# Side-chain replacements in a minibinder against a Rickettsiaceae endonuclease

The target was an endonuclease from Rickettsiaceae.

Target sequence: MTFFVSCKFMKQPIVYIVTNKKNGILYTGVTSNLIKRVYQHKNDIIRGFSKKYNCKILVFYEIHETMNSVINREKQIKAGSRDKKIKLIEQTNINWDDLYNEIIL

Starting binder sequence: DQQERVVAKIQEIMRKARQNIGLPEQIAEARRLQEIVKDSKDPDDDFQYMLLQDIIEKIQKKIAAQ

Folding the sequences together gives this model.
Amino acid sequence: MTFFVSCKFMKQPIVYIVTNKKNGILYTGVTSNLIKRVYQHKNDIIRGFSKKYNCKILVFYEIHETMNSVINREKQIKAGSRDKKIKLIEQTNINWDDLYNEIIL
Amino acid sequence: DQQERVVAKIQEIMRKARQNIGLPEQIAEARRLQEIVKDSKDPDDDFQYMLLQDIIEKIQKKIAAQ
């Protein structure tokens, strides 16, 4: 079967960033099902830092072919400065729009 | 299993809806999937039900915009 972009968000390793507002608190995570993971953030199912700071807005994602690749990328992003994370977000999402609506349809 | 089959059907609805293929039929299929998952006791079925509702609403907006 030929790969289709909408299928990627439910079956492939993805590193993502959620925030509580433009220029707000940033949470970096990895998942194999981005649509489900963002749903879980929005409905307070994910415990810890992102729930504490109400991080529910999907502002960045990057699709990978393997879990090993995405875990390495997550480490790189987490090790970077806040300014580097903001640059990464704004390269594709200058307005910090919630990308959730674009990944579902 | 059933959950994997439902996920595959959701993905196909999304693919066809993005291509504007058979939009009323994709709504009908999404509603049929909602009936399948609402009777399940699997916690993931609440997610799938709500995702299908979001998809239906977006397809309805696409139809209205035509």
């Amino acid at each position: 079967m030929t790969f289709f972009v909408s299928c990627k968000f439910m079956k492939q390793p993805i590193v993502y960033i959620v925030t509580n507002k433009k220029n707000g608190i940033l949470y970096t995570g990895v998942t194999s099902n981005l649509i489900k993971r963002v749903y879980q953030h929005k409905n307070d199912i994910i415990r810890g830092f992102s729930k504490k700071y109400n991080c529910k807005i999907l502002v960045f994602y990057e699709i990978h072919e393997t879990m090993n690749s995405v875990i390495n990328r997550e480490k790189q992003i987490k090790a970077g400065s806040r300014d580097k994370k903001i640059k990464l977000i704004e390269q594709t999402n200058i307005n910090w729009d919630d990308l959730y609506n674009e990944i579902i349809l | 299993d059933q959950q994997e089959r439902v996920v595959a059907k959701i993905q196909e609805i999304m693919r066809k809806a993005r291509q504007n293929i058979g939009l009323p039929e994709q709504i009908a299929e999404a509603r049929r999937l909602q009936e399948i998952v609402k009777d399940s006791k699997d916690p993931d079925d609440d997610f799938q039900y709500m995702l299908l509702q979001d998809i239906i609403e977006k397809i309805q907006k696409k139809i209205a915009a035509q």

All structures and outcomes here were predicted by computation, and none was measured in an assay.

## D44M

The replacement D44M was predicted to weaken binding. In the starting design, which served as the baseline, D44 on binder helix 3 formed a salt bridge with target K36. Methionine had no charge to offer the lysine, and the mutant could not be placed reliably on the target. Loss of the ion pair was the likely cause, and D44 stayed.

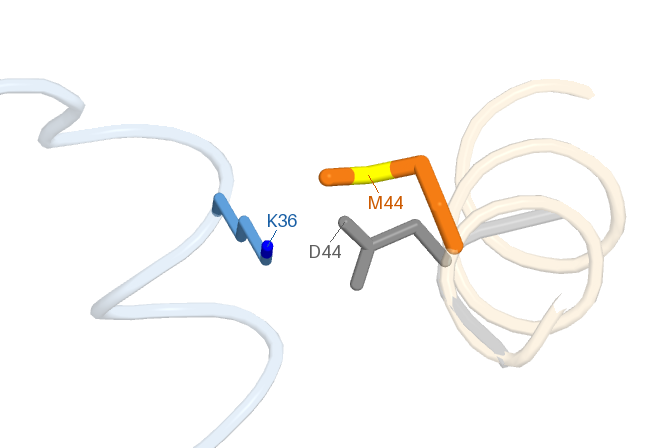
D44M beside target K36, with the old side chain in gray, the new one in orange and the target in blue. In every panel, a dashed line is a polar contact in that particular model; some don't hold up in repeat predictions, and the text doesn't count them.

## M14V and A17I

Together, M14V and A17I ranked far lower and were dropped. On binder helix 1, M14 had rested against target S6, I104 and L105, and A17 against L105. The mutant's binding mode was uncertain. Valine shortened one side chain, isoleucine enlarged the other, and both brought β-branching, which helices tend to disfavor, but neither replacement could be blamed alone.

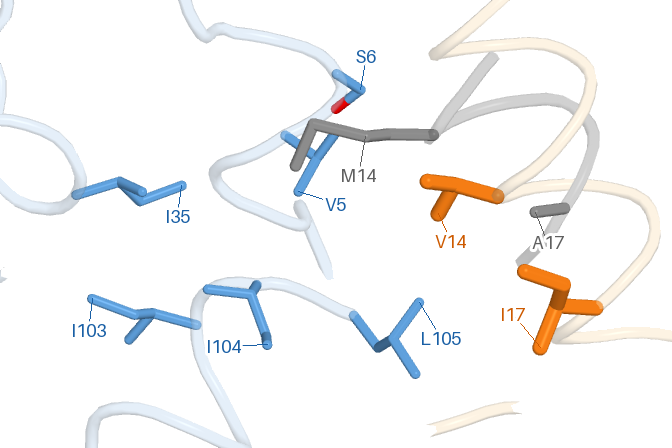
M14V and A17I with target V5, S6, I35, I103, I104 and L105.

## Q19N

Q19N left the ranking about the same. Neither amide at this helix 1 position made a lasting contact with the target, which probably explained the tolerance. Binder M14 lost its contact with target S6 at no evident cost, and the baseline was kept.

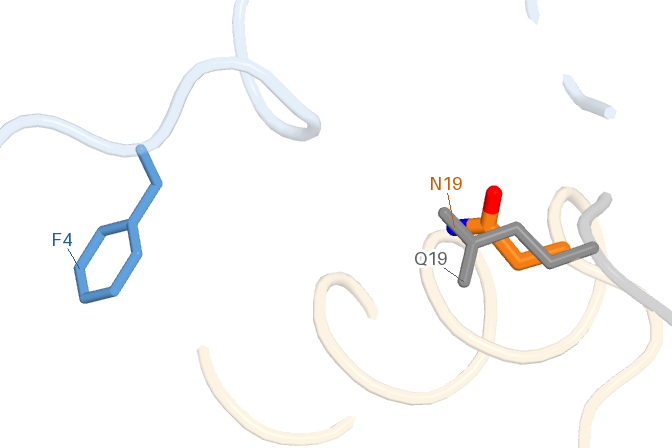
Q19N with target F4.

## I55L

The I55L mutant performed on a par with the baseline in silico. On binder helix 3, isoleucine had only grazed target I104 and L105. Leucine settled against L105, but binder M14 lost its own contact there, so the two changes may have offset each other. I55 was retained.

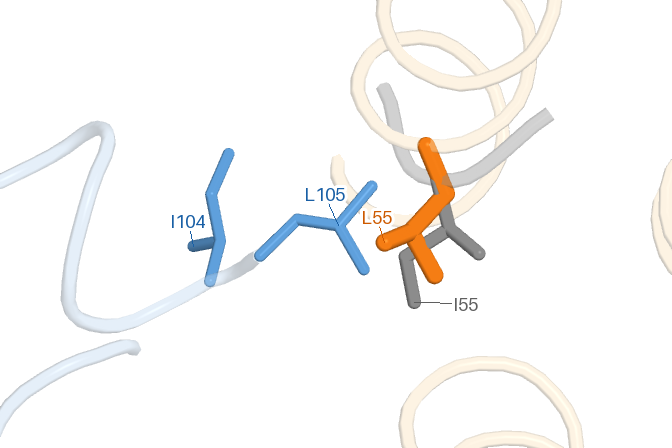
I55L beside target I104 and L105.

## L51F

A large loss of binding was predicted for L51F. On binder helix 3, L51 had lain against target I35 and I104, both aliphatic like itself. With phenylalanine, no dependable complex emerged. Since the ring was also hydrophobic, its size or shape was the more plausible problem, and the baseline kept leucine.

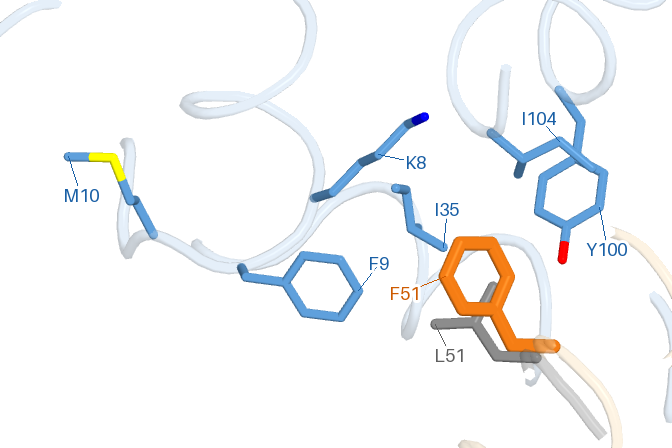
L51F with target K8, F9, M10, I35, Y100 and I104.

## D44W

D44W underperformed in silico and was set aside. Tryptophan removed the carboxylate that had paired with target K36, and the binder's position became uncertain. As with methionine, hydrophobic bulk apparently failed to make up for the salt bridge in this baseline.

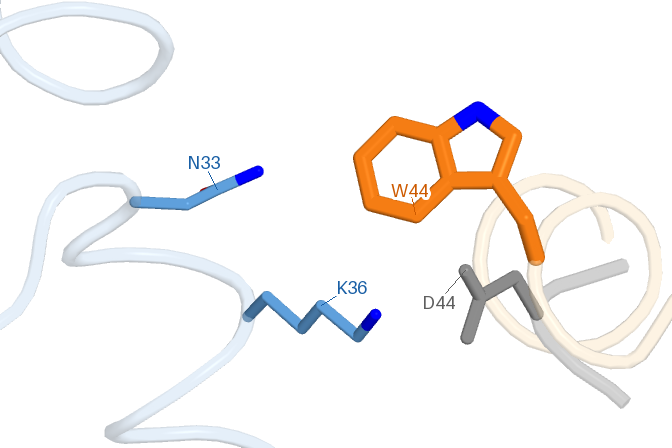
D44W with target N33 and K36.

## K58L

K58L was predicted to strengthen binding and became the baseline. On binder helix 3, leucine touched the same target residues as lysine had: N101, I104 and L105. An uncharged, aliphatic side chain probably suited this largely nonpolar patch better.

Other contacts moved too and may have contributed. Binder R18 traded its hydrogen bond to target S6 for one to the backbone of I104. Binder D54 left target I104 and hydrogen-bonded to Y100, while binder Q11 lost touch with target C7.

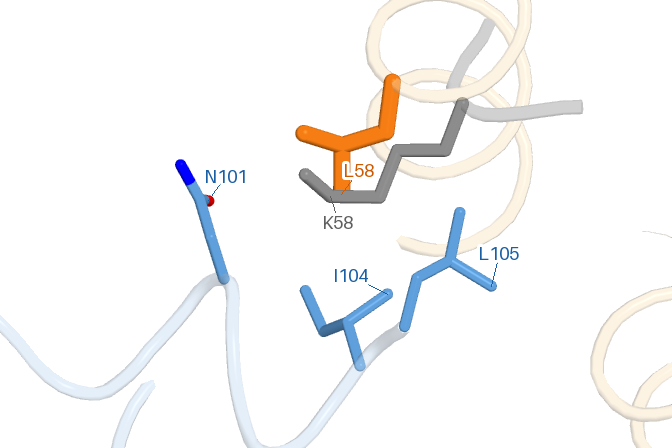
K58L beside target N101, I104 and L105.

## D44E

The D44E mutant ranked higher and was carried forward alongside K58L. Glutamate preserved the salt bridge with target K36 that methionine and tryptophan could not form. Its extra methylene may have let the charges meet more comfortably, although the contacts alone did not explain the gain.

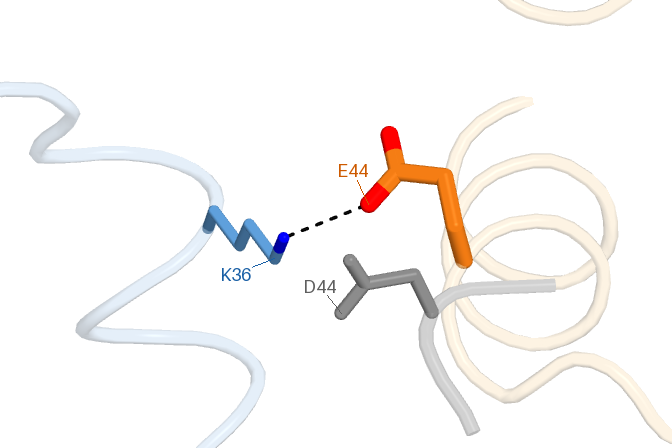
D44E beside target K36.

## M50E and L58M

Combining M50E with L58M weakened predicted binding, so the baseline stood. Both helix 3 positions kept their partners: E50 lay against target Y39, and M58 against target N101, I104 and L105. The cost could have come from partly burying a charge beside an aromatic ring, from methionine's greater flexibility, or from both.

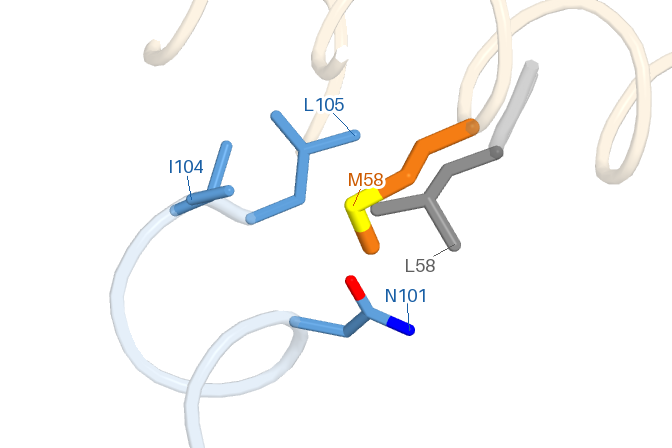
L58M with target N101, I104 and L105.

## M14Y

M14Y fell far below the baseline in the ranking and was discarded. Binder M14 had fitted against target I104 and L105, whereas the mutant had no well-defined placement. A rigid aromatic ring may have been too bulky there. The earlier valine mutant was also consistent with a need for methionine's slender reach, though it carried a second replacement.

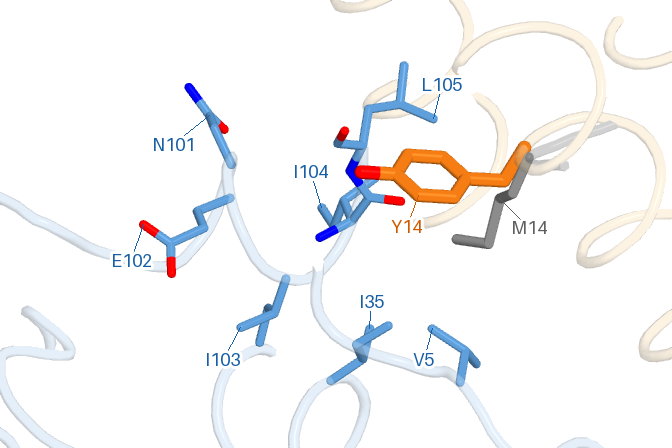
M14Y laid onto the earlier design's pose, with target V5, I35 and N101 through L105.

## F47V

Binding was predicted to weaken sharply with F47V. The ring of F47, on binder helix 3, had spanned I35, K36 and Y39 on a target helix. Valine was probably too small to cover that surface, and the mutant could not be positioned with confidence. F47 remained.

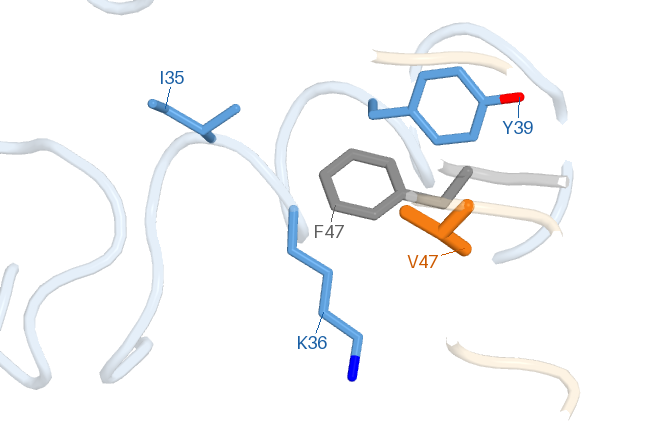
F47V with target I35, K36 and Y39.

## V7M and E44M

The pair V7M and E44M ranked about level with the baseline and was not adopted. On binder helix 1, V7 had touched target C7; M7 reached target M10 instead, as did binder Q11. Binder M44 gave up the salt bridge and only brushed target K36. The new contacts may have compensated for that loss, or the bridge may have mattered less in this baseline than at the start.

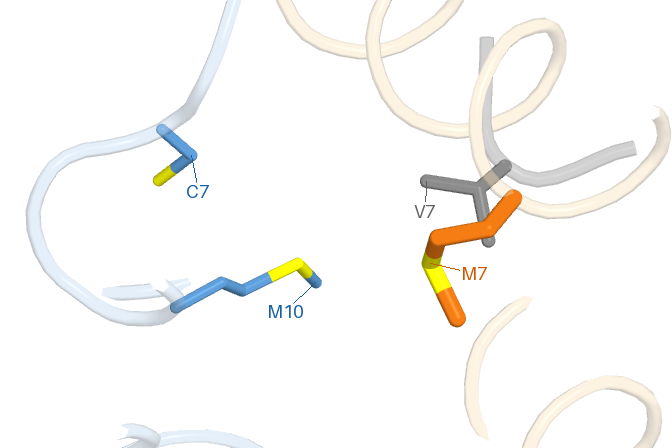
V7M with target C7 and M10.

## A17S

A17S made no appreciable difference to predicted binding. Serine, nearly as small as alanine, still sat against target L105. Binder M14 lost its contact with that leucine, and binder R18 its hydrogen bond to the backbone of target I104. The contacts did not show why these losses were tolerated. The baseline kept alanine.

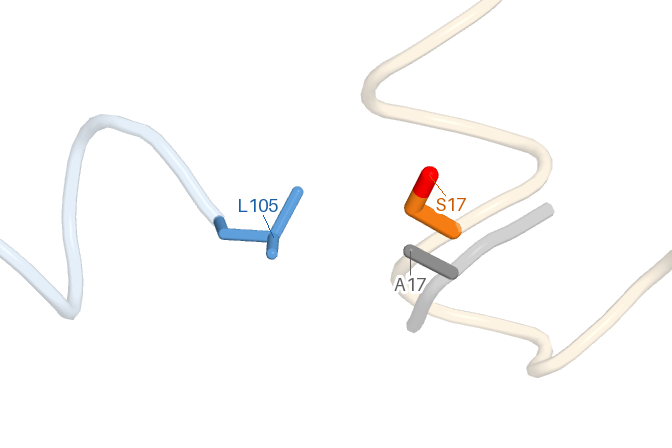
A17S beside target L105.

## R18H and F47R

The mutant carrying R18H and F47R underperformed by a wide margin in silico, and neither replacement was kept. On binder helix 1, R18 had hydrogen-bonded to the backbone of target I103 and I104 and leaned on L105. Binder F47 had covered target I35, K36 and Y39.

No reliable arrangement was found for the mutant. Histidine lacked arginine's reach, and R47 would have brought a positive charge near target K36. Losing the F47 ring could have sufficed, given F47V, so the effect of R18H remained unknown.

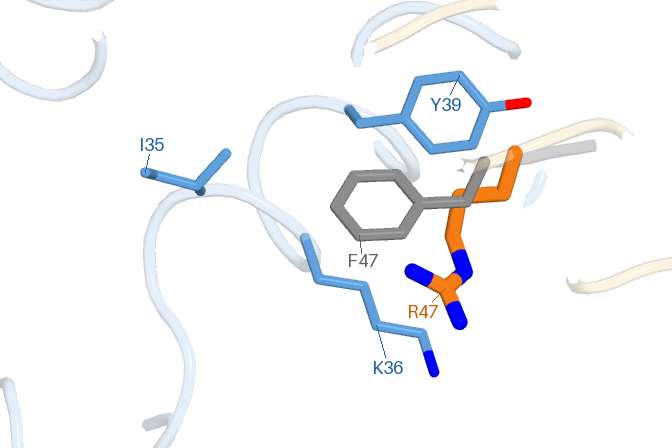
F47R laid onto the earlier design's pose, with target I35, K36 and Y39.

## D54T

D54T outperformed the baseline in silico and took its place. On binder helix 3, aspartate had hydrogen-bonded to target Y100, whereas threonine nestled against target I104. The binder also shifted on the target, and its Q11 met target F4. A neutral side chain with a methyl group plausibly suited the isoleucine better than a carboxylate did, though the shift may have shared in the gain.

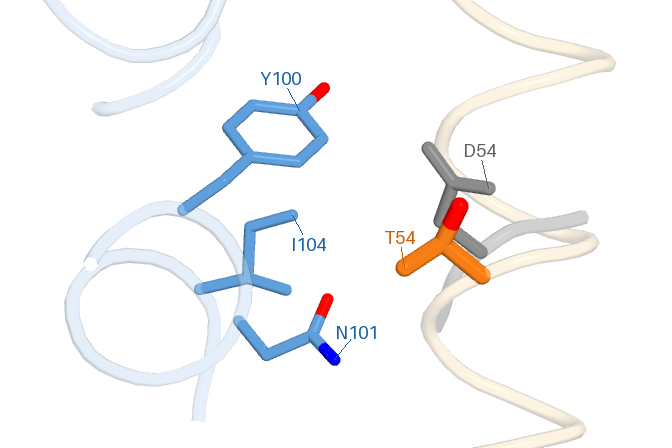
D54T with target Y100, N101 and I104.

## V7M and D46T

Adding V7M and D46T was predicted to strengthen binding, and both were kept. Binder V7 had by then been touching target S6, but M7 had no consistent partner. On binder helix 3, both D46 and T46 only skimmed target Y39, and binder Q11 lost its contact with target F4. These contacts did not account for the improvement, and neither replacement could be credited alone.

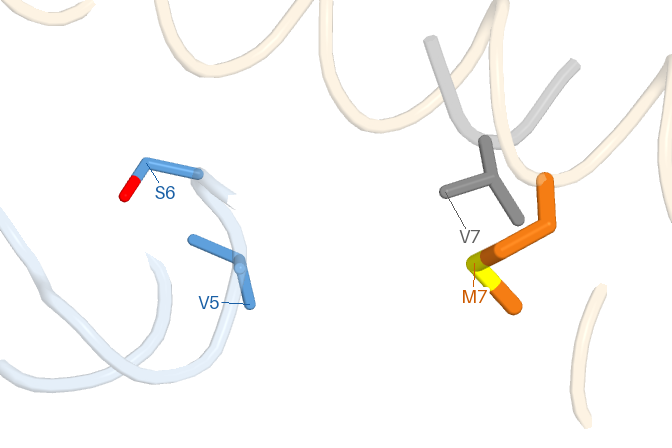
V7M with target V5 and S6.

## The resulting design and the target's preferences

The best design combined V7M, D44E, D46T, D54T and K58L. It ranked far higher than the start, and its interface was predicted with confidence.

Final binder sequence: DQQERVMAKIQEIMRKARQNIGLPEQIAEARRLQEIVKDSKDPEDTFQYMLLQTIIELIQKKIAAQ

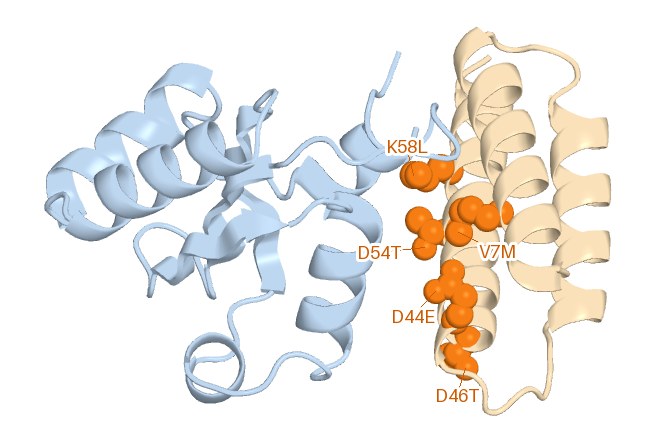
The whole final complex, with the target in pale blue, the binder in pale orange and the side chains that differ from the start as orange spheres.

The predictions favored closely fitted, mostly nonpolar coverage of two target regions. At the helix bearing target I35, K36 and Y39, they favored the binder's aromatic F47, flanked by M50 and an aliphatic L51 that also reached target I104. Glutamate was the preferred partner for target K36 at binder position 44, although methionine there was tolerated alongside V7M.

At the target's C-terminal I104 and L105, the predictions favored a binder with flexible M14, a small residue at 17, neutral T54 and aliphatic L58. Binder R18 added a hydrogen bond to the target backbone, but its value was never isolated. Conservative replacements at binder positions 19 and 55 mattered little.

The clearest predicted liabilities in the binder were aromatic bulk at 14 or 51, loss of the ring at 47, and removal of the acid at 44 on its own. The pairs M14V with A17I, M50E with L58M, and R18H with F47R were also disfavored.